The target was the Csa3 CRISPR-associated Rossmann-like domain-containing protein from Sulfolobaceae, with this sequence: MKVLVLSLGFTVEYLVRIISTRGTSDVEKIIIFTSFGEDPLSRKRAEDTINYAKDYLSKAGLNYEIKALDISKSFLNVVLQIAETLKKYNEMEIYILGGMRLFALSLYYYGLVAKSLNKNVKVILYTEDMSLIGELPLTIPEKLKDEEIKILKVIENQKSLKDIAKSLNKSISTISKQMDSLEENKLVECQKIGNLKQCKITELGKILLQLEDKNV

The starting binder was a nanobody, numbered here sequentially along its chain: QVQLVESGGGLVQAGDSLRVSCAGSGFSSTILEVGWFRQAPGKEREFVASILVVSDTHYADSVRGRFTISRDNAESMMYLQMNSLKPEDTAVYYCAASSSIPNDPEDPDAYAYWGQGTQVTVSS

Folding the sequences together gives this model.
Amino acid sequence: MKVLVLSLGFTVEYLVRIISTRGTSDVEKIIIFTSFGEDPLSRKRAEDTINYAKDYLSKAGLNYEIKALDISKSFLNVVLQIAETLKKYNEMEIYILGGMRLFALSLYYYGLVAKSLNKNVKVILYTEDMSLIGELPLTIPEKLKDEEIKILKVIENQKSLKDIAKSLNKSISTISKQMDSLEENKLVECQKIGNLKQCKITELGKILLQLEDKNV
Amino acid sequence: QVQLVESGGGLVQAGDSLRVSCAGSGFSSTILEVGWFRQAPGKEREFVASILVVSDTHYADSVRGRFTISRDNAESMMYLQMNSLKPEDTAVYYCAASSSIPNDPEDPDAYAYWGQGTQVTVSS
Repeated sequence: MKVLVLSLGFTVEYLVRIISTRGTSDVEKIIIFTSFGEDPLSRKRAEDTINYAKDYLSKAGLNYEIKALDISKSFLNVVLQIAETLKKYNEMEIYILGGMRLFALSLYYYGLVAKSLNKNVKVILYTEDMSLIGELPLTIPEKLKDEEIKILKVIENQKSLKDIAKSLNKSISTISKQMDSLEENKLVECQKIGNLKQCKITELGKILLQLEDKNV
Repeated sequence: QVQLVESGGGLVQAGDSLRVSCAGSGFSSTILEVGWFRQAPGKEREFVASILVVSDTHYADSVRGRFTISRDNAESMMYLQMNSLKPEDTAVYYCAASSSIPNDPEDPDAYAYWGQGTQVTVSS
């Protein structure tokens, strides 16, 4: 059973849309983070939105918790408040919606930390028009070894393990082991096309190559 | 940090009205739900009323129509107006607060902050 985690802005459309689109049959609880500013007008808007969200979730018969965060604190303190709320749950999907940058960054940073501690977490991003962007990466890739840089440079668009091994003058078994490591770290994607294992560099792999290959 | 202090308890006659108050430091920054609970001698602490933000209220059946909960965020104050008091309303009244909105506002475990209580005694 999973926990869904969202932040609540001035409207509930994102909440309703996520619930209706995703479904809740495998959901044990919906946790919604919110905050109040010092400005009376924005506080009133937040209060109205909280009341609407509570009414929607209650009428839908969903198990929920709406939690106010103290946003006058430091960024890491806000992340700590999120962590204290989520500490008892083991599986969660965190939905980052447009609007509040503090919540977006705090939830994503929490996701990074939770993933590094082997919690079962996904962070999912939607655009302002509710187009799904997808699952955000929660691993920070390690520095590339010199041999990994060479492999990534040789792949270009797509290349078989055999052709990569030939280009680098190495055995297929050596290249296969290095490619398994790169694929585990999501720097390449491989698939069998015919009898050959074909691999291509991922966007994450291209990012690391761009940053670490200073002599290209 | 939220700190809650009740006041306004006392001795009244059956049928009288009484207003208890709760002052809270830090009350307006993170508090979503405020509740009043009561505990009579030898009984478990029981739910009386709750208010979400400033307007969405919930009452125990035994007090519905007689008690009114309200909240003033600008003054960091919470109130319980108790009308038509009965001897069975005699108890220590506690205010409680939460930075969460629970599915069950009647559950004391849903509230993270508690006051020390104020005694209300209703004689017949």

The site on the target combined a helix bearing R43, E47, I50, N51 and K54, a strand running from Y64 to A68, and nearby loop residues including F36 and D70. The nanobody's CDR3 lay along the strand, CDR2 faced the helix, and CDR1 reached toward F36 and R43. Every structure and every gain, loss or lack of change described here was computed, not measured. Each mutant was compared with the reference, meaning the best design up to that point.

The first mutant carried S99→V in CDR3. The serine had hydrogen-bonded to the target's K67 and packed against it, while its backbone paired with A68. The result was a predicted loss, and the complex could not be modelled with confidence. Valine has no hydroxyl, so the missing bond to K67 was a likely cause.

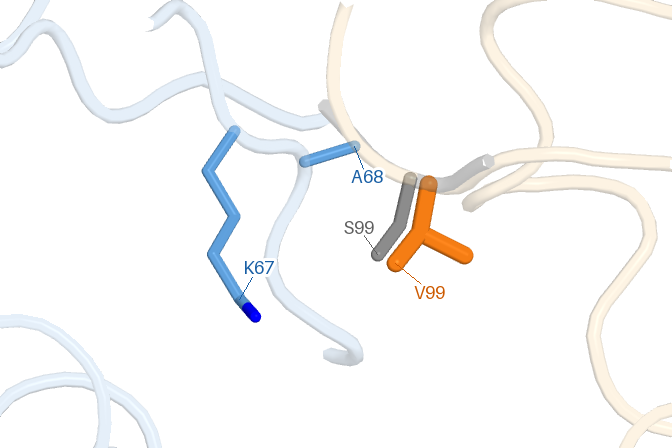
S99→V beside the target's K67 and A68, with the old side chain in gray, the new one in orange and target residues in blue. Dashes in these pictures mark polar contacts in a single prediction; the text counts only contacts that most of the models share.

Next came S29→D in CDR1 together with D56→F in CDR2. S29 had only grazed the target's F36, while D56 had formed a salt bridge with its K54 but sat near its D55. Predicted affinity stayed about level. The new aspartate paired with the target's R43 but approached E38, and the phenylalanine packed against E47 and N51. Each substitution may have traded one advantage for another, and neither was kept.

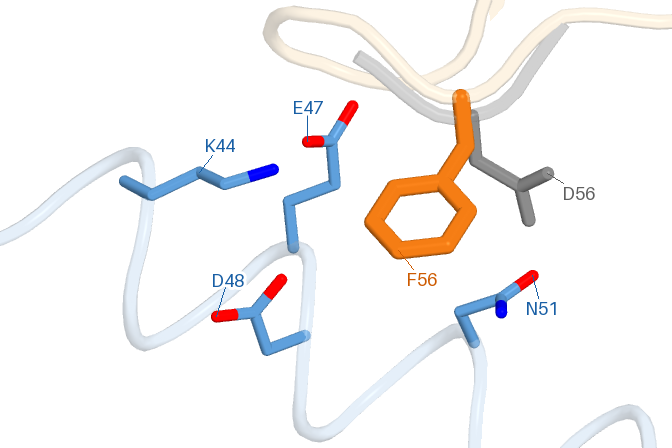
D56→F near the target's K44, E47, D48 and N51, with the old binder laid onto the new pose.

V53→R replaced a CDR2 valine that had rested against the target's E47. The modelled interaction was essentially unchanged. Arginine made a salt bridge with E47 and reached F36, but it also came close to the target's R43, where repulsion may have cancelled the benefit.

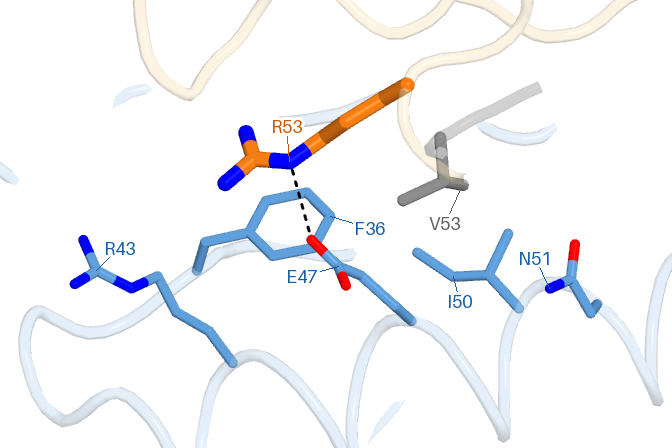
V53→R among the target's F36, R43, E47, I50 and N51.

In CDR1, L32→W altered a leucine nestled against the target's F36, I66, K67 and A68. This was predicted to impair binding. No reliable arrangement of the two proteins emerged, perhaps because the large, rigid indole did not fit the space that leucine had filled.

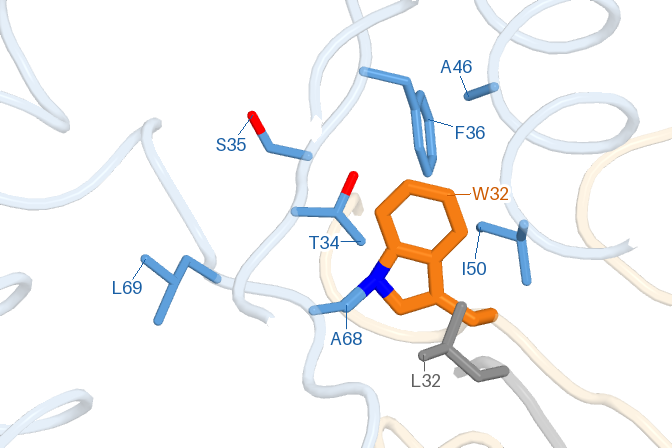
L32→W with target residues including F36, A46, I50 and A68.

V53→H put an imidazole in place of the valine touching the target's E47. Predicted affinity fell, and the binder's placement became uncertain. Since the longer arginine had been tolerated, size alone was an unlikely explanation; a rigid ring may have been harder to accommodate than a flexible chain.

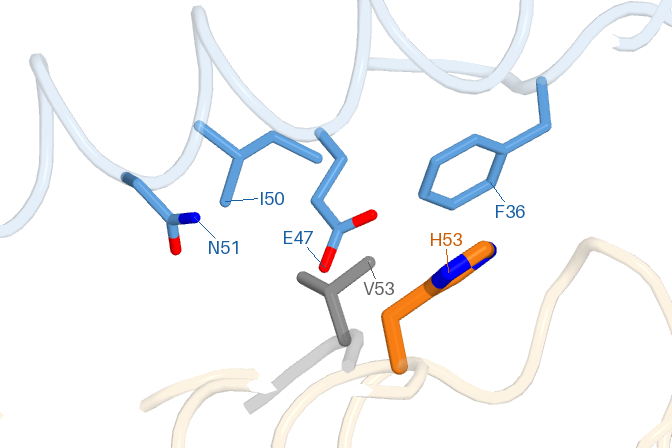
V53→H near the target's F36, E47, I50 and N51.

Another mutant combined S29→Y, at the serine skimming the target's F36, with V53→P, at the valine against its E47. The modelled interaction got weaker, with no trustworthy structure to inspect. Proline could have distorted CDR2, or tyrosine could have crowded the edge of the site, but their effects could not be separated.

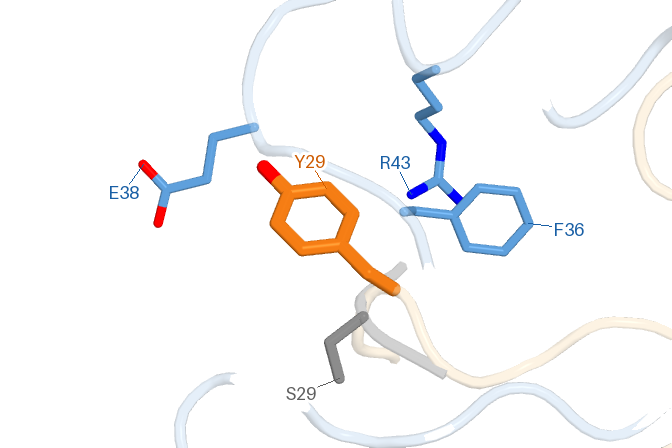
S29→Y near the target's F36, E38 and R43.

I101→M changed a CDR3 residue that had packed on the target's K54 and I66 and paired with the I66 backbone. It gave a predicted loss and left the binding geometry unresolved. Methionine is also hydrophobic, but its greater flexibility may have made it a poorer anchor.

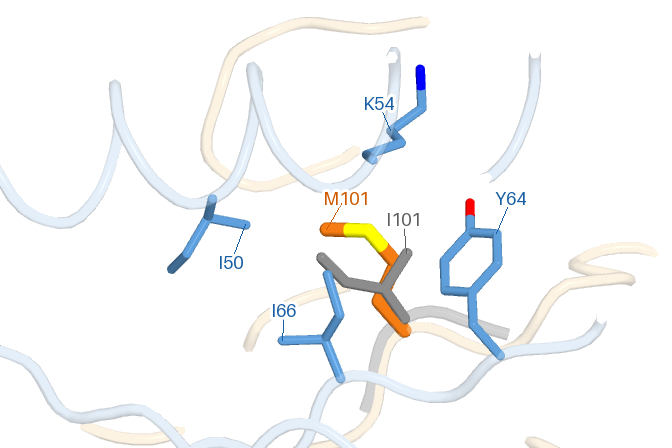
I101→M among the target's I50, K54, Y64 and I66.

Further along CDR3, N103→G removed a side chain that had hydrogen-bonded to the target backbone at L62 and Y64 and leaned on N63 and Y64. Predicted binding hardly moved. Glycine made no lasting contact, and the binder's I101 also lost its packing on K54. The asparagine's bonds apparently added little, possibly because water could satisfy the same groups.

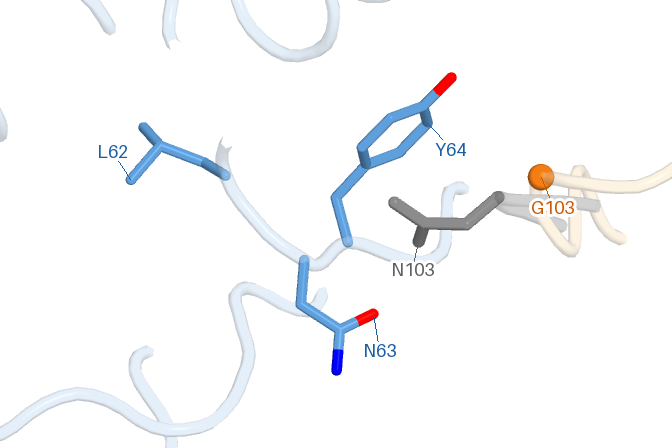
N103→G beside the target's L62, N63 and Y64.

L32→H placed a polar ring where leucine had met the target's F36 and the strand from I66 to A68. The modelled interaction weakened, and no convincing complex was obtained. Together with the tryptophan result, this suggested that the largely nonpolar patch preferred an aliphatic side chain of about leucine's size.

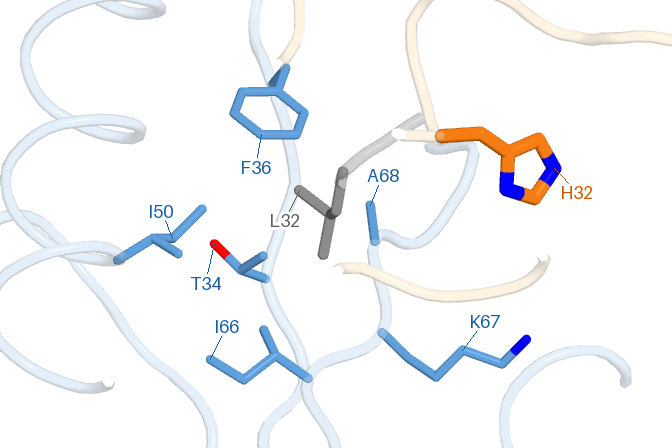
L32→H with target residues including F36, I50, I66 and A68.

Two phenylalanines then entered together, through S55→F in CDR2 and S100→F in CDR3. S55 had made no consistent contact, whereas S100 had hydrogen-bonded to the target's E65 and packed against it. Predicted affinity fell sharply, and the model could not settle on a binding mode. Replacing a hydroxyl with a bulky ring beside a carboxylate was a plausible cause, though position 55 may have contributed.

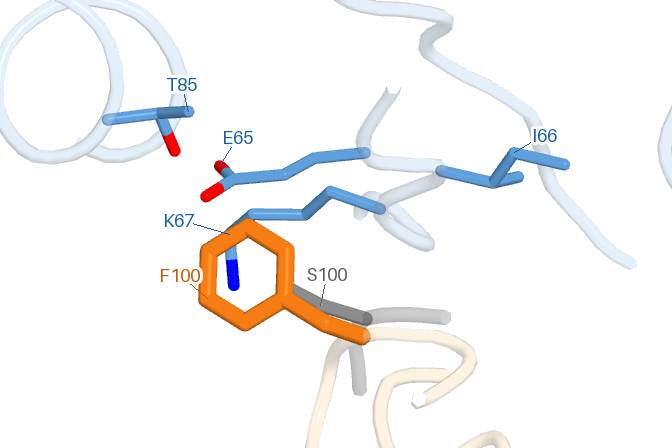
S100→F near the target's E65, I66, K67 and T85.

S29→L was paired with I101→F, changing the serine at the fringe of the target's F36 and the isoleucine against its K54 and I66. The predicted effect was neutral. Leucine found no stable partner, while phenylalanine kept the backbone bond to I66 and packed among F36, I50, I66 and A68, no longer on K54. There was evidently room for a ring in the model, but the broader packing brought this pair no net advantage.

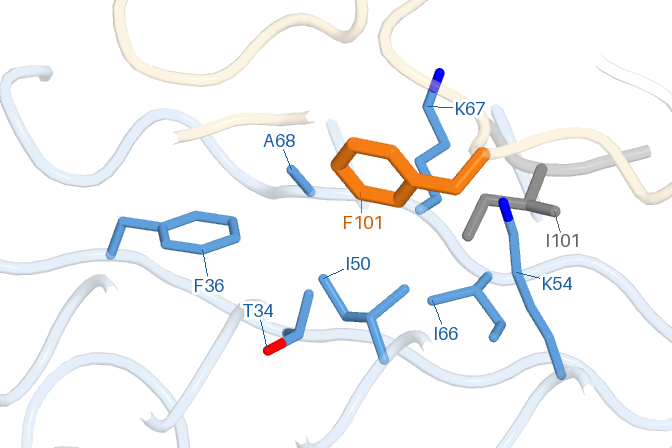
I101→F with target residues including F36, I50, K54, I66 and A68.

S100→G stripped away the side chain that had bonded to the target's E65, this time with no accompanying substitution. Binding was predicted to suffer, and the modelled complex became unreliable. Both replacements tried here lacked the hydroxyl, which pointed to a role for that bond, although glycine may also have loosened the loop.

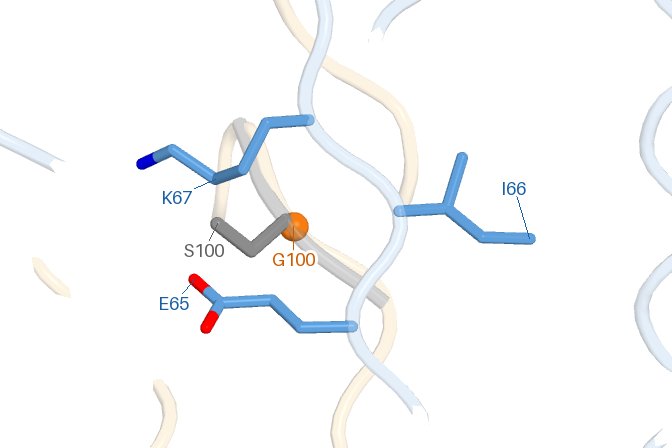
S100→G beside the target's E65, I66 and K67.

P102→T replaced a CDR3 proline that had only brushed the target's Y64. The outcome was a large predicted gain, and this mutant became the reference. Threonine packed on E65, and the binder's V54 picked up contact with the target's N51, while L32 lost its packing on K67 and I101 its packing on I66. These small shifts did not explain so large an effect. Possibly threonine, which favors extended backbones, let CDR3 lie more comfortably along the target strand.

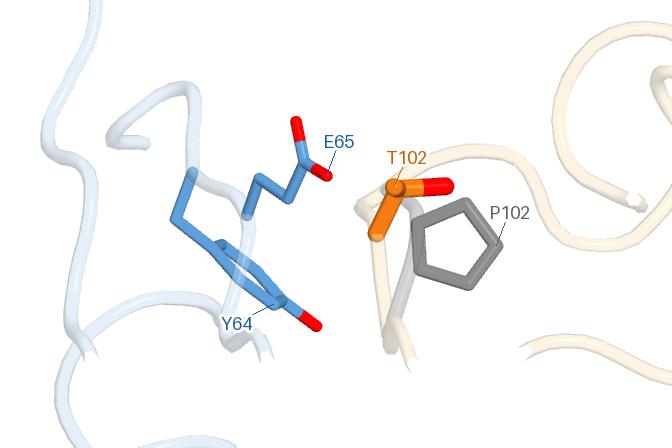
P102→T next to the target's Y64 and E65.

On that background came V54→N in CDR2 and A110→L in CDR3. The valine had packed on the target's E47 and N51, and the alanine had had no regular contact. The modelled interaction got stronger, so both substitutions were carried forward. Asparagine hydrogen-bonded to N51 and packed against it, while leucine made no persistent contact. An amide plausibly suited this polar helix face, but an indirect effect of leucine on the loop could not be excluded.

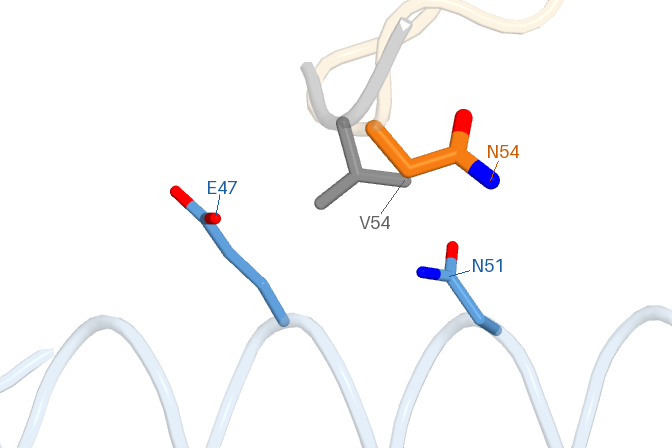
V54→N facing the target's E47 and N51.

S99→T added a methyl group to the serine that bonded to the target's K67 and paired with A68. Predicted affinity held steady, and the reference stayed as it was. Threonine preserved all of those contacts. Valine has nearly the same shape and had given a predicted loss, albeit on the starting background, so the hydroxyl seemed to be what mattered.

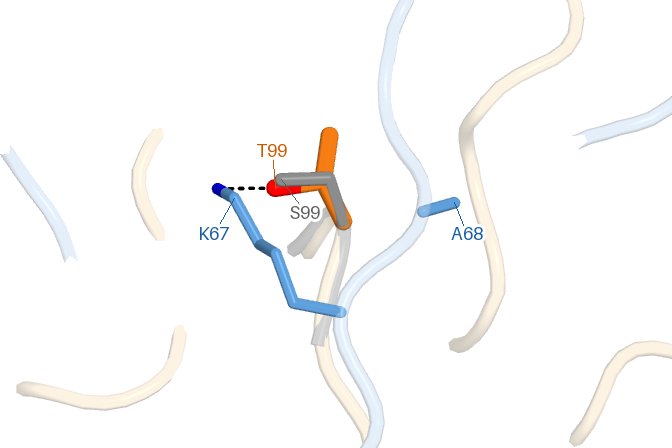
S99→T beside the target's K67 and A68.

L52→D introduced a charge into CDR2, where leucine had lain against the target's K54. This was predicted to improve binding, and the mutant became the new reference. Aspartate formed a salt bridge with K54. The binder's N54 also rearranged, giving up its hydrogen bond to N51 for bonds to K54 and the E47 backbone. The lysine was probably better served by charged and polar partners than by nonpolar packing at this position.

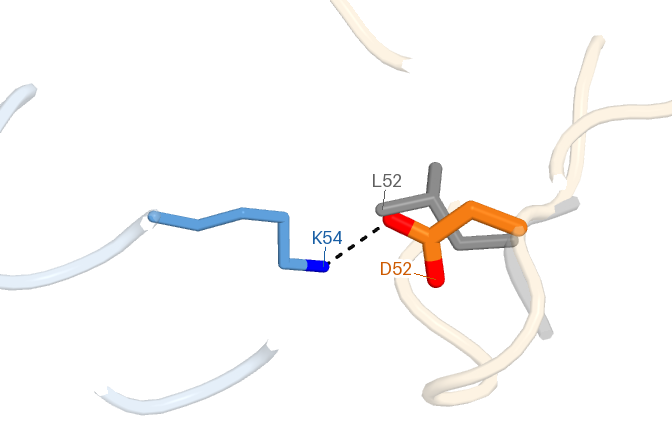
L52→D facing the target's K54.

S29→N changed a serine whose backbone by then hydrogen-bonded to the target's R43. There was no appreciable change in predicted affinity, and the substitution was set aside. Asparagine bonded to R43 and the G37 backbone and packed on F36. These contacts at the rim may have only repaid the cost of drawing the amide out of water.

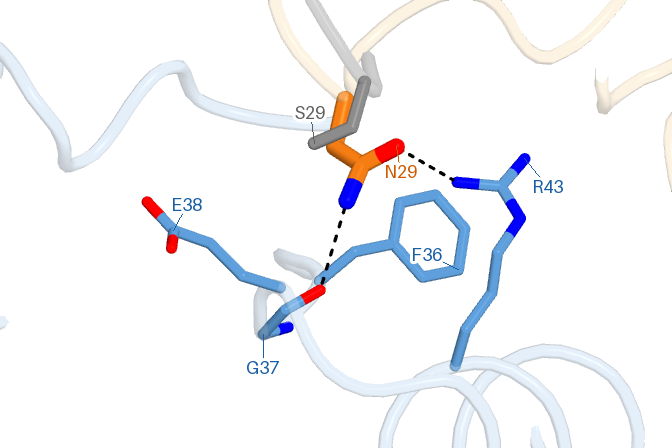
S29→N among the target's F36, G37, E38 and R43.

T30→E altered a CDR1 threonine that packed on the target's A68 and D70. The modelled interaction was about as strong as before, so threonine stayed. Glutamate retained both contacts while bringing its negative charge near D70, a repulsion that exposure to solvent may have softened.

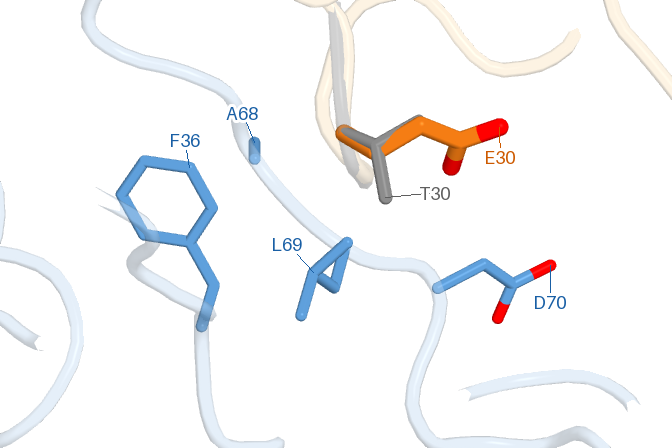
T30→E near the target's F36, A68, L69 and D70.

The best design overall therefore carried L52→D, V54→N, P102→T and A110→L. Its interface was modelled with confidence, and its predicted binding was much stronger than that of the starting nanobody. Its sequence was: QVQLVESGGGLVQAGDSLRVSCAGSGFSSTILEVGWFRQAPGKEREFVASIDVNSDTHYADSVRGRFTISRDNAESMMYLQMNSLKPEDTAVYYCAASSSITNDPEDPDLYAYWGQGTQVTVSS

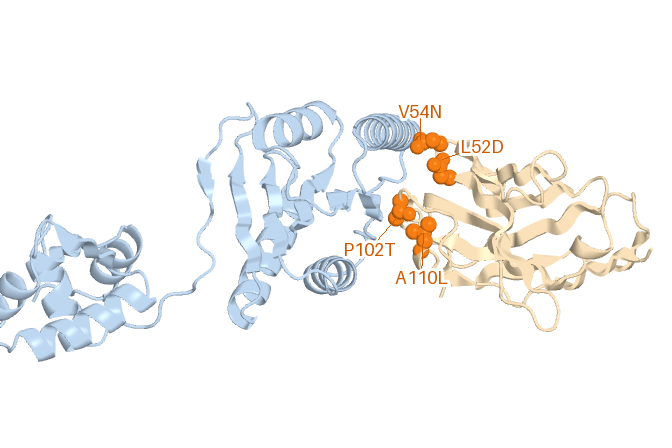
The whole final complex, with the target in pale blue, the binder in pale orange and the side chains that differ from the start as orange spheres.

For this target, the predictions favored a CDR3 lying along the strand, with backbone bonds from binder positions 99 and 101 to the target's A68 and I66. They favored serine or threonine at 99 for K67, serine at 100 for E65, and above all threonine in place of proline at 102. Position 101 suited isoleucine and accepted phenylalanine in a double mutant, while position 32 suited leucine against the target's F36, I66 and A68. On the helix, the target's K54 was best met by aspartate at binder position 52, alongside D56 and N54, although N54 was never tested apart from L110. Positions 29, 30 and 103 tolerated some changes without a predicted gain. The predictions argued against losing the hydroxyl at 99 or 100, and against tryptophan or histidine at 32, histidine at 53 and methionine at 101.